The binder covered a largely helical surface on a bacterial DUF3067 domain-containing protein, reaching across to neighbouring strand residues and the end of the chain. The binder was a nanobody, and all three of its CDR loops met this surface. All structures and binding outcomes here were computed rather than measured.

Target sequence: MTGQDLHQLLLSKWGRSYDIQVRRTQGKIFILIMWKYLEQASFPMNESEYLAHLDVVASYLNAWGGIEQVQRYLATTRERPRLGKAVSIPIDLGDRASEWMLENF

Starting nanobody: EVQLVESGGRLVRTGGSLRLSCAASGFIFGYYKMGWFRQAPGKEREVVAAIGPILLTTWHADFVKGRFTISRDNAKNTVYLQMNSLKPEDTAVYYCAAADPLARFRLENIVYWGQGTQVTVSS

Computed backbone of the complex, before any changes:
Amino acid sequence: MTGQDLHQLLLSKWGRSYDIQVRRTQGKIFILIMWKYLEQASFPMNESEYLAHLDVVASYLNAWGGIEQVQRYLATTRERPRLGKAVSIPIDLGDRASEWMLENF
Amino acid sequence: EVQLVESGGRLVRTGGSLRLSCAASGFIFGYYKMGWFRQAPGKEREVVAAIGPILLTTWHADFVKGRFTISRDNAKNTVYLQMNSLKPEDTAVYYCAAADPLARFRLENIVYWGQGTQVTVSS
Repeated sequence: MTGQDLHQLLLSKWGRSYDIQVRRTQGKIFILIMWKYLEQASFPMNESEYLAHLDVVASYLNAWGGIEQVQRYLATTRERPRLGKAVSIPIDLGDRASEWMLENF
Repeated sequence: EVQLVESGGRLVRTGGSLRLSCAASGFIFGYYKMGWFRQAPGKEREVVAAIGPILLTTWHADFVKGRFTISRDNAKNTVYLQMNSLKPEDTAVYYCAAADPLARFRLENIVYWGQGTQVTVSS
């Protein structure tokens, strides 16, 4: 999965290029689909920066084995991002050593 | 053209503090893992600290742990190194460096280098 593929998933689900944030809380990973989006005039990234950001997110999802988890969540959720309320996708890392790859130093 | 420009290096006394800055241009800063290396005279360049682009997870070499803190500001395309409790052994040229986000932060994986800033710690 590339950042372009991830972008197409968002467009296919909601018709908006929503911002994505990644949060690590108490050893768990959450993919946050934010309510701000590229097509807004106030959005702080241009398209090139946005797609590069999604490429990084997609790279981590590949490393974590989280691609299918995101796809499955997006296929089933009826929620959409709203002002002040992101769609939060929990990523189950299981027993993979990929957590140390997030710290890959 | 890609540029990493370090600043803030100077002469300080043992126990002093410095803040190094690295301004980036010519590439998409938010994509890269960023960090600092140092090279003392007659020694090999060694990794000091690194910071990821998304989770902002930090790593610090054991010899600076508790004394140095790396941070970054993606809106300003800048990475920082706060250096506290400086010792004469910290005297070196400090280099800003960029690597691909999933690469280990090692010499062989650095994609872009800065020109360096001199830090000198006197007795």

Residues were numbered sequentially along each chain, not by an antibody scheme. Each substitution was made in the best nanobody so far, called the parent.

The first design, p.Tyr31Arg, replaced a CDR1 tyrosine that rested on target Val56. Applied to this binder, the substitution was predicted to be neutral for binding, and the parent stayed. Arginine kept the Val56 contact and formed a salt bridge with target Asp55, which may have compensated for the lost ring.

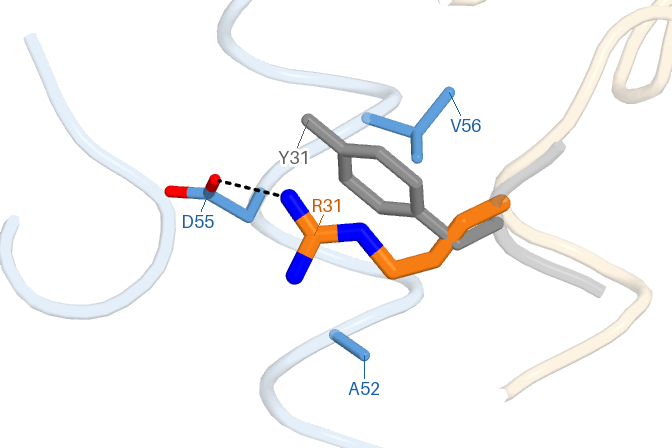
The p.Tyr31Arg site, with the old side chain in gray, the new one in orange, and target Ala52, Asp55 and Val56 in blue. The close-ups each come from a single predicted structure, whose polar contacts are dashed; a bond that most other predictions lack is treated as absent in the text.

With p.Tyr31Met, the same tyrosine over target Val56 became a flexible, nonpolar residue. Here, predicted binding got far worse, and tyrosine was retained. The complex could not be modelled with confidence, so there were no contacts to explain the loss.

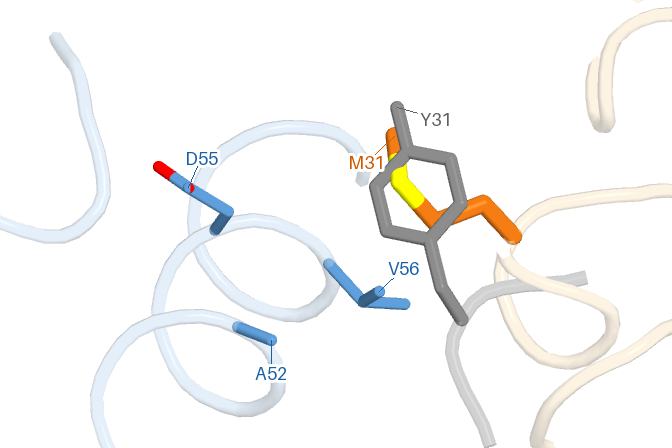
The p.Tyr31Met site beside target Ala52, Asp55 and Val56.

In CDR2, p.Ile54Leu changed a residue lying against target Val22 and Val56. This binder was expected to bind more tightly than the parent, and took its place. Leucine kept those contacts and reached target Val57 and Tyr60, probably because branching farther from the backbone suited this hydrophobic patch. Elsewhere, binder Ile28 gained contact with target Ser48, and binder Thr57 hydrogen-bonded to target Glu103.

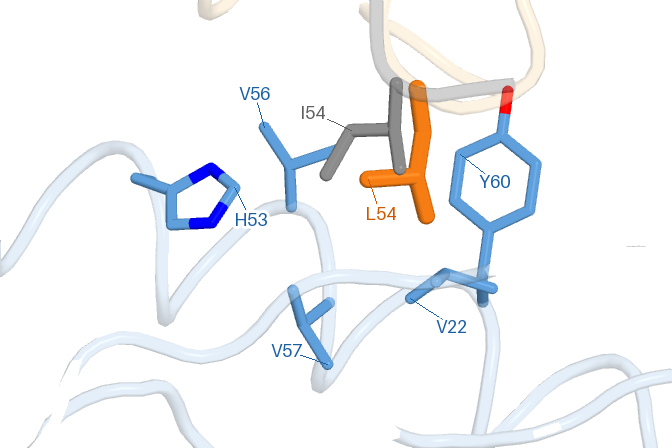
The p.Ile54Leu site among target Val22, His53, Val56, Val57 and Tyr60.

Next, p.Leu54Phe put an aromatic ring where leucine touched target Val22, Val56, Val57 and Tyr60. When it was introduced into the parent, modelled binding was greatly weakened, so leucine stayed. No reliable bound arrangement emerged. The rigid ring may have been too large for the patch.

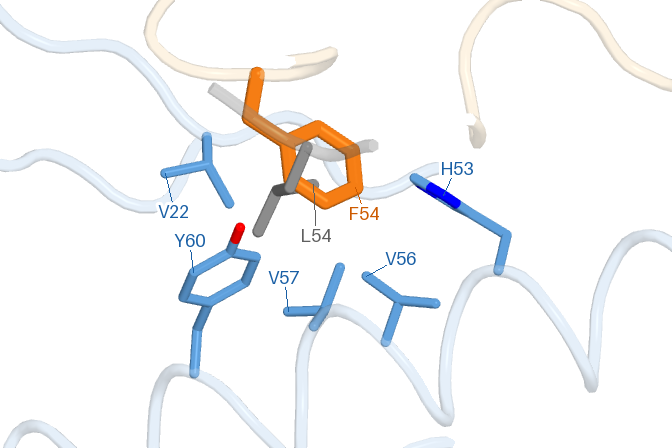
The p.Leu54Phe site among target Val22, His53, Val56, Val57 and Tyr60.

In CDR1, p.Ile28Arg replaced an isoleucine lying along target Ser48, Glu49 and Ala52. In the prediction it seemed to hurt binding, and it was dropped. Arginine still touched Ala52 and made a salt bridge with target Asp55, but left Ser48 and Glu49. The charge pair apparently did not repay the packing lost along the helix.

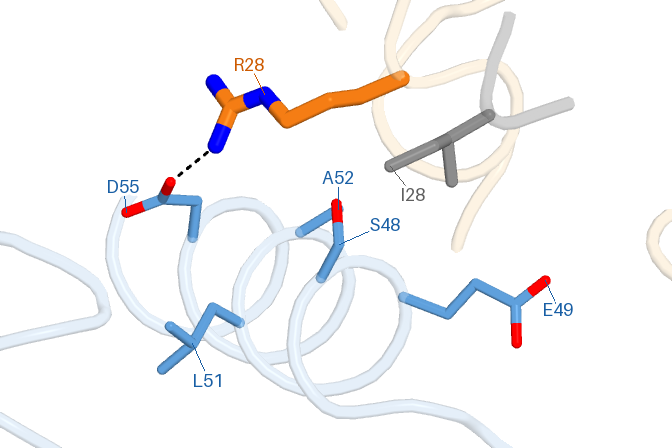
The p.Ile28Arg site with target Ser48, Glu49, Leu51, Ala52 and Asp55.

The CDR3 substitution p.Leu102Ile reshaped a side chain seated on target Ser59 and Tyr60. It was predicted to be neutral for binding and was not carried forward. Isoleucine touched the same residues, suggesting that either branching pattern fitted. A hydrogen bond from binder Arg104 to target Asn104 disappeared without evident cost.

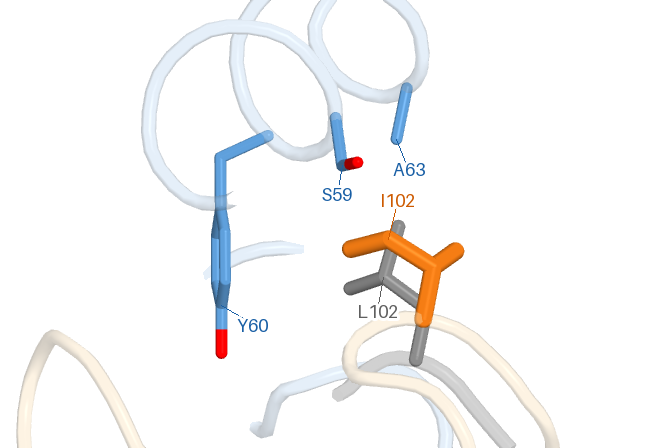
The p.Leu102Ile site beside target Ser59, Tyr60 and Ala63.

With p.Ile28Asn, a small amide replaced the isoleucine against target Ser48, Glu49 and Ala52. Computed binding got worse, and the parent was kept. Asparagine touched only Ala52. Like arginine, it gave up part of the helix, which suggested that this position benefited from a branched, nonpolar shape.

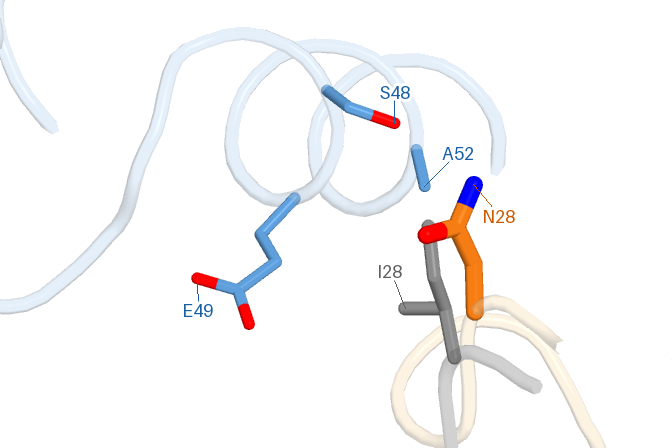
The p.Ile28Asn site beside target Ser48, Glu49 and Ala52.

In CDR2, p.Gly52Ala added a methyl group where glycine had only grazed target Glu103 and Phe105. The resulting binder was expected to bind less tightly than the parent and was set aside. Alanine brushed those residues and target Tyr60, perhaps taking up room without forming a useful interaction.

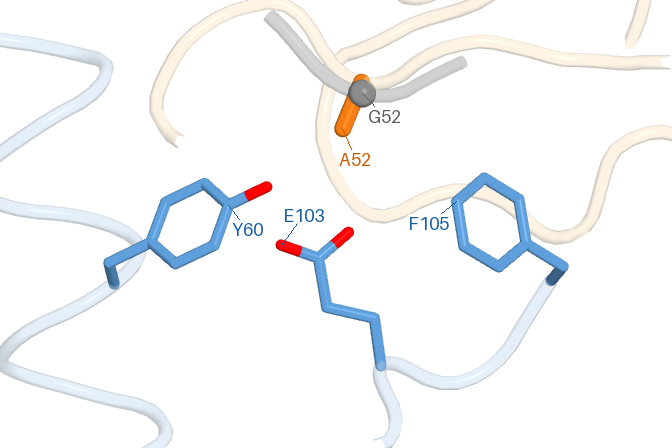
The p.Gly52Ala site near target Tyr60, Glu103 and Phe105.

The design p.Gly52Asp put a carboxylate in place of that glycine, with its faint contact to target Glu103 and Phe105. On its introduction, predicted binding improved, and this became the parent. Aspartate hydrogen-bonded to target Tyr60, plausibly giving the tyrosine hydroxyl a partner that alanine could not supply. The gain came even though binder Lys33 lost its packing against target Phe105, and binder Thr57 lost its hydrogen bond and packing with target Glu103.

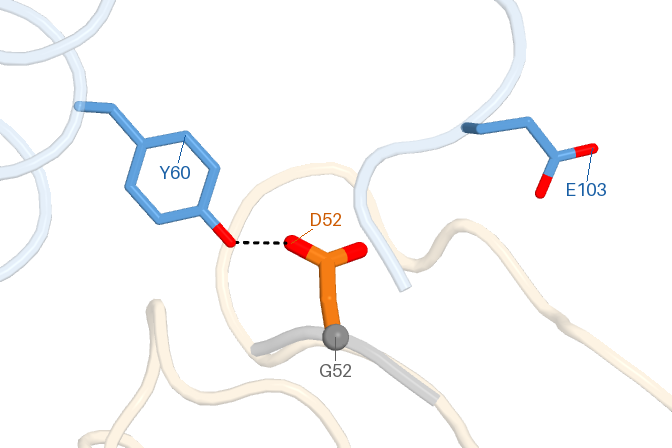
The p.Gly52Asp site near target Tyr60 and Glu103.

In CDR3, p.Arg104Ser shortened a side chain that leaned on target Phe105. It seemed binding-neutral in the model, and arginine stayed. Serine scarcely reached Phe105, so the arginine's contact there probably contributed little.

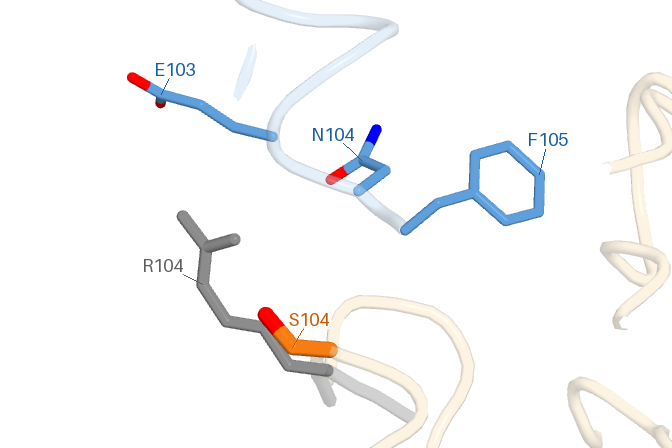
The p.Arg104Ser site with target Glu103, Asn104 and Phe105.

The substitution p.Tyr31Phe removed the hydroxyl from a tyrosine that, in this parent, touched target Ala52 and Val56. It was predicted to be highly detrimental to binding and was rejected. Phenylalanine lay against target Asp55 and Val56, while binder Leu55 lost target Ile29 and binder Pro101 lost target Val56. Since arginine had been tolerated and methionine had not, a polar tip seemed important here, although the contacts showed no tyrosine hydrogen bond to the target.

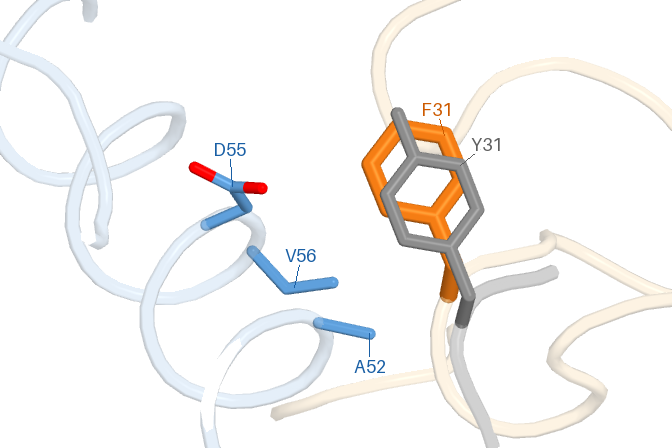
The p.Tyr31Phe site beside target Ala52, Asp55 and Val56.

With p.Pro101Phe, a large aromatic residue replaced the CDR3 proline on target Val56. Modelled binding got far worse, and proline was kept. Phenylalanine met target Ser59 and Tyr60 instead. Binder Leu102 lost target Ser59, and binder Ile28 lost target Ser48 and Glu49, suggesting that added bulk or a less constrained loop had shifted the nanobody.

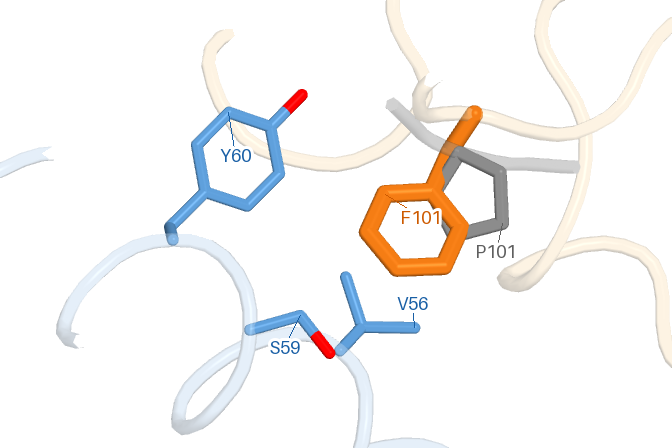
The p.Pro101Phe site beside target Val56, Ser59 and Tyr60.

The design p.Leu54Ile restored the starting residue where leucine contacted target Val22, Val56, Val57 and Tyr60. This binder was expected to hold the target less tightly than the parent, so leucine remained. Isoleucine again reached only Val22 and Val56. Binder Asp52 gained packing against target Tyr60, but binder Leu55 lost target Ile29. Leucine's wider reach apparently still mattered.

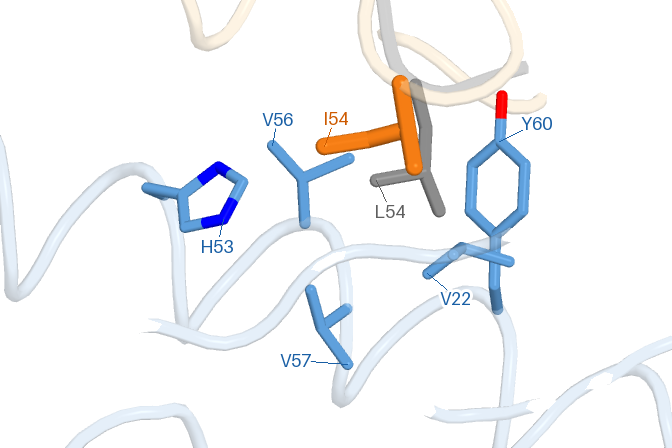
The p.Leu54Ile site among target Val22, His53, Val56, Val57 and Tyr60.

In CDR2, p.Thr57Ser trimmed a threonine that no longer had a stable target contact. Introducing it left predicted binding essentially unchanged, and the parent stood. Serine hydrogen-bonded to target Arg24 and touched target Phe105, which also gained contacts from binder Lys33 and Asp52. The contacts did not explain why no benefit followed.

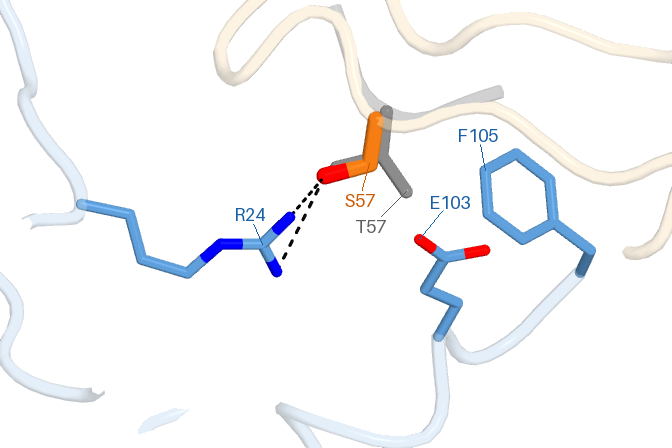
The p.Thr57Ser site near target Arg24, Glu103 and Phe105.

The substitution p.Leu102Trp enlarged the CDR3 residue on target Ser59 and Tyr60. By computation it seemed to hurt binding badly, and it was discarded. Tryptophan kept Ser59 but lost Tyr60. Binder Asp52 gained packing on that tyrosine, while binder Ile28 lost target Ser48. The indole was probably too bulky for a site that accepted leucine and isoleucine.

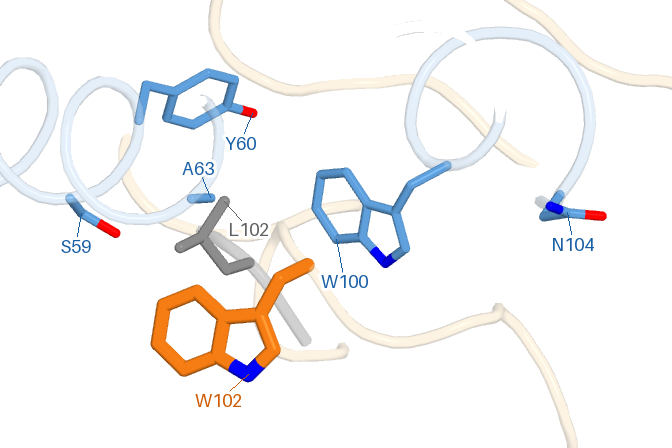
The p.Leu102Trp site with target Ser59, Tyr60, Ala63, Trp100 and Asn104.

With p.Thr57Asp, an acidic residue replaced the threonine that lacked a lasting target contact. Applied to the parent, it was predicted to be beneficial for binding and was kept. Aspartate formed a salt bridge with target Arg24 and rested against target Phe105. Serine had reached the same partners without benefit, so the negative charge probably made the difference.

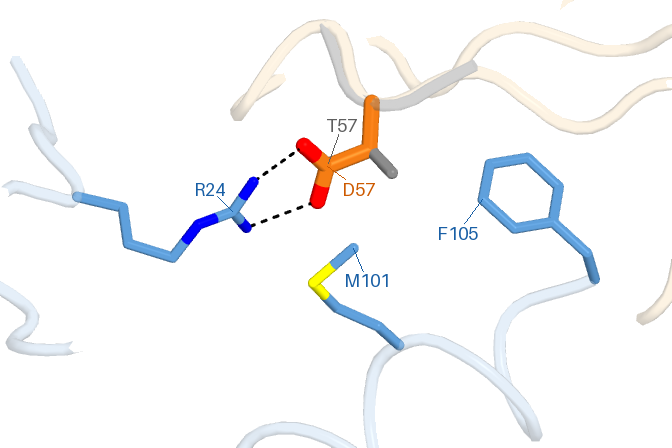
The p.Thr57Asp site near target Arg24, Met101 and Phe105.

The best design overall combined p.Ile54Leu, p.Gly52Asp and p.Thr57Asp. It was predicted to bind far better than the starting nanobody, and its interface was modelled with confidence.

Final nanobody: EVQLVESGGRLVRTGGSLRLSCAASGFIFGYYKMGWFRQAPGKEREVVAAIDPLLLDTWHADFVKGRFTISRDNAKNTVYLQMNSLKPEDTAVYYCAAADPLARFRLENIVYWGQGTQVTVSS

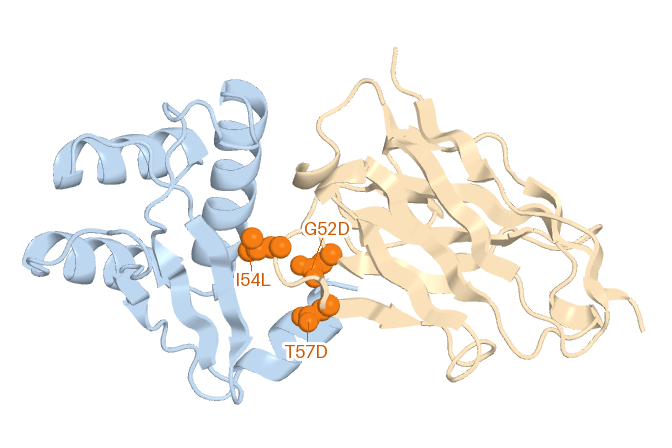
The final complex, with the target in pale blue, the binder in pale orange, and side chains differing from the start as orange spheres.

For this target, the predictions favored moderately sized nonpolar side chains through most of the tested interface. Binder Leu54 covered target Val22, Val56, Val57 and Tyr60, binder Pro101 sat on target Val56, and binder Ile28 followed target Ser48, Glu49 and Ala52. Leucine or isoleucine at binder position 102 served for target Ser59 and Tyr60. They also favored matched polar groups, with binder Asp52 facing target Tyr60 and binder Asp57 facing target Arg24, and a long, polar-tipped residue, tyrosine or arginine, at binder position 31.

The predictions argued against large aromatics at binder positions 54, 101 and 102, isoleucine at 54, methionine or phenylalanine at 31, arginine or asparagine at 28, and alanine at 52. Added charge helped predicted binding where a scarcely engaged position gained a complementary partner, but not where it replaced a side chain already packed against the target.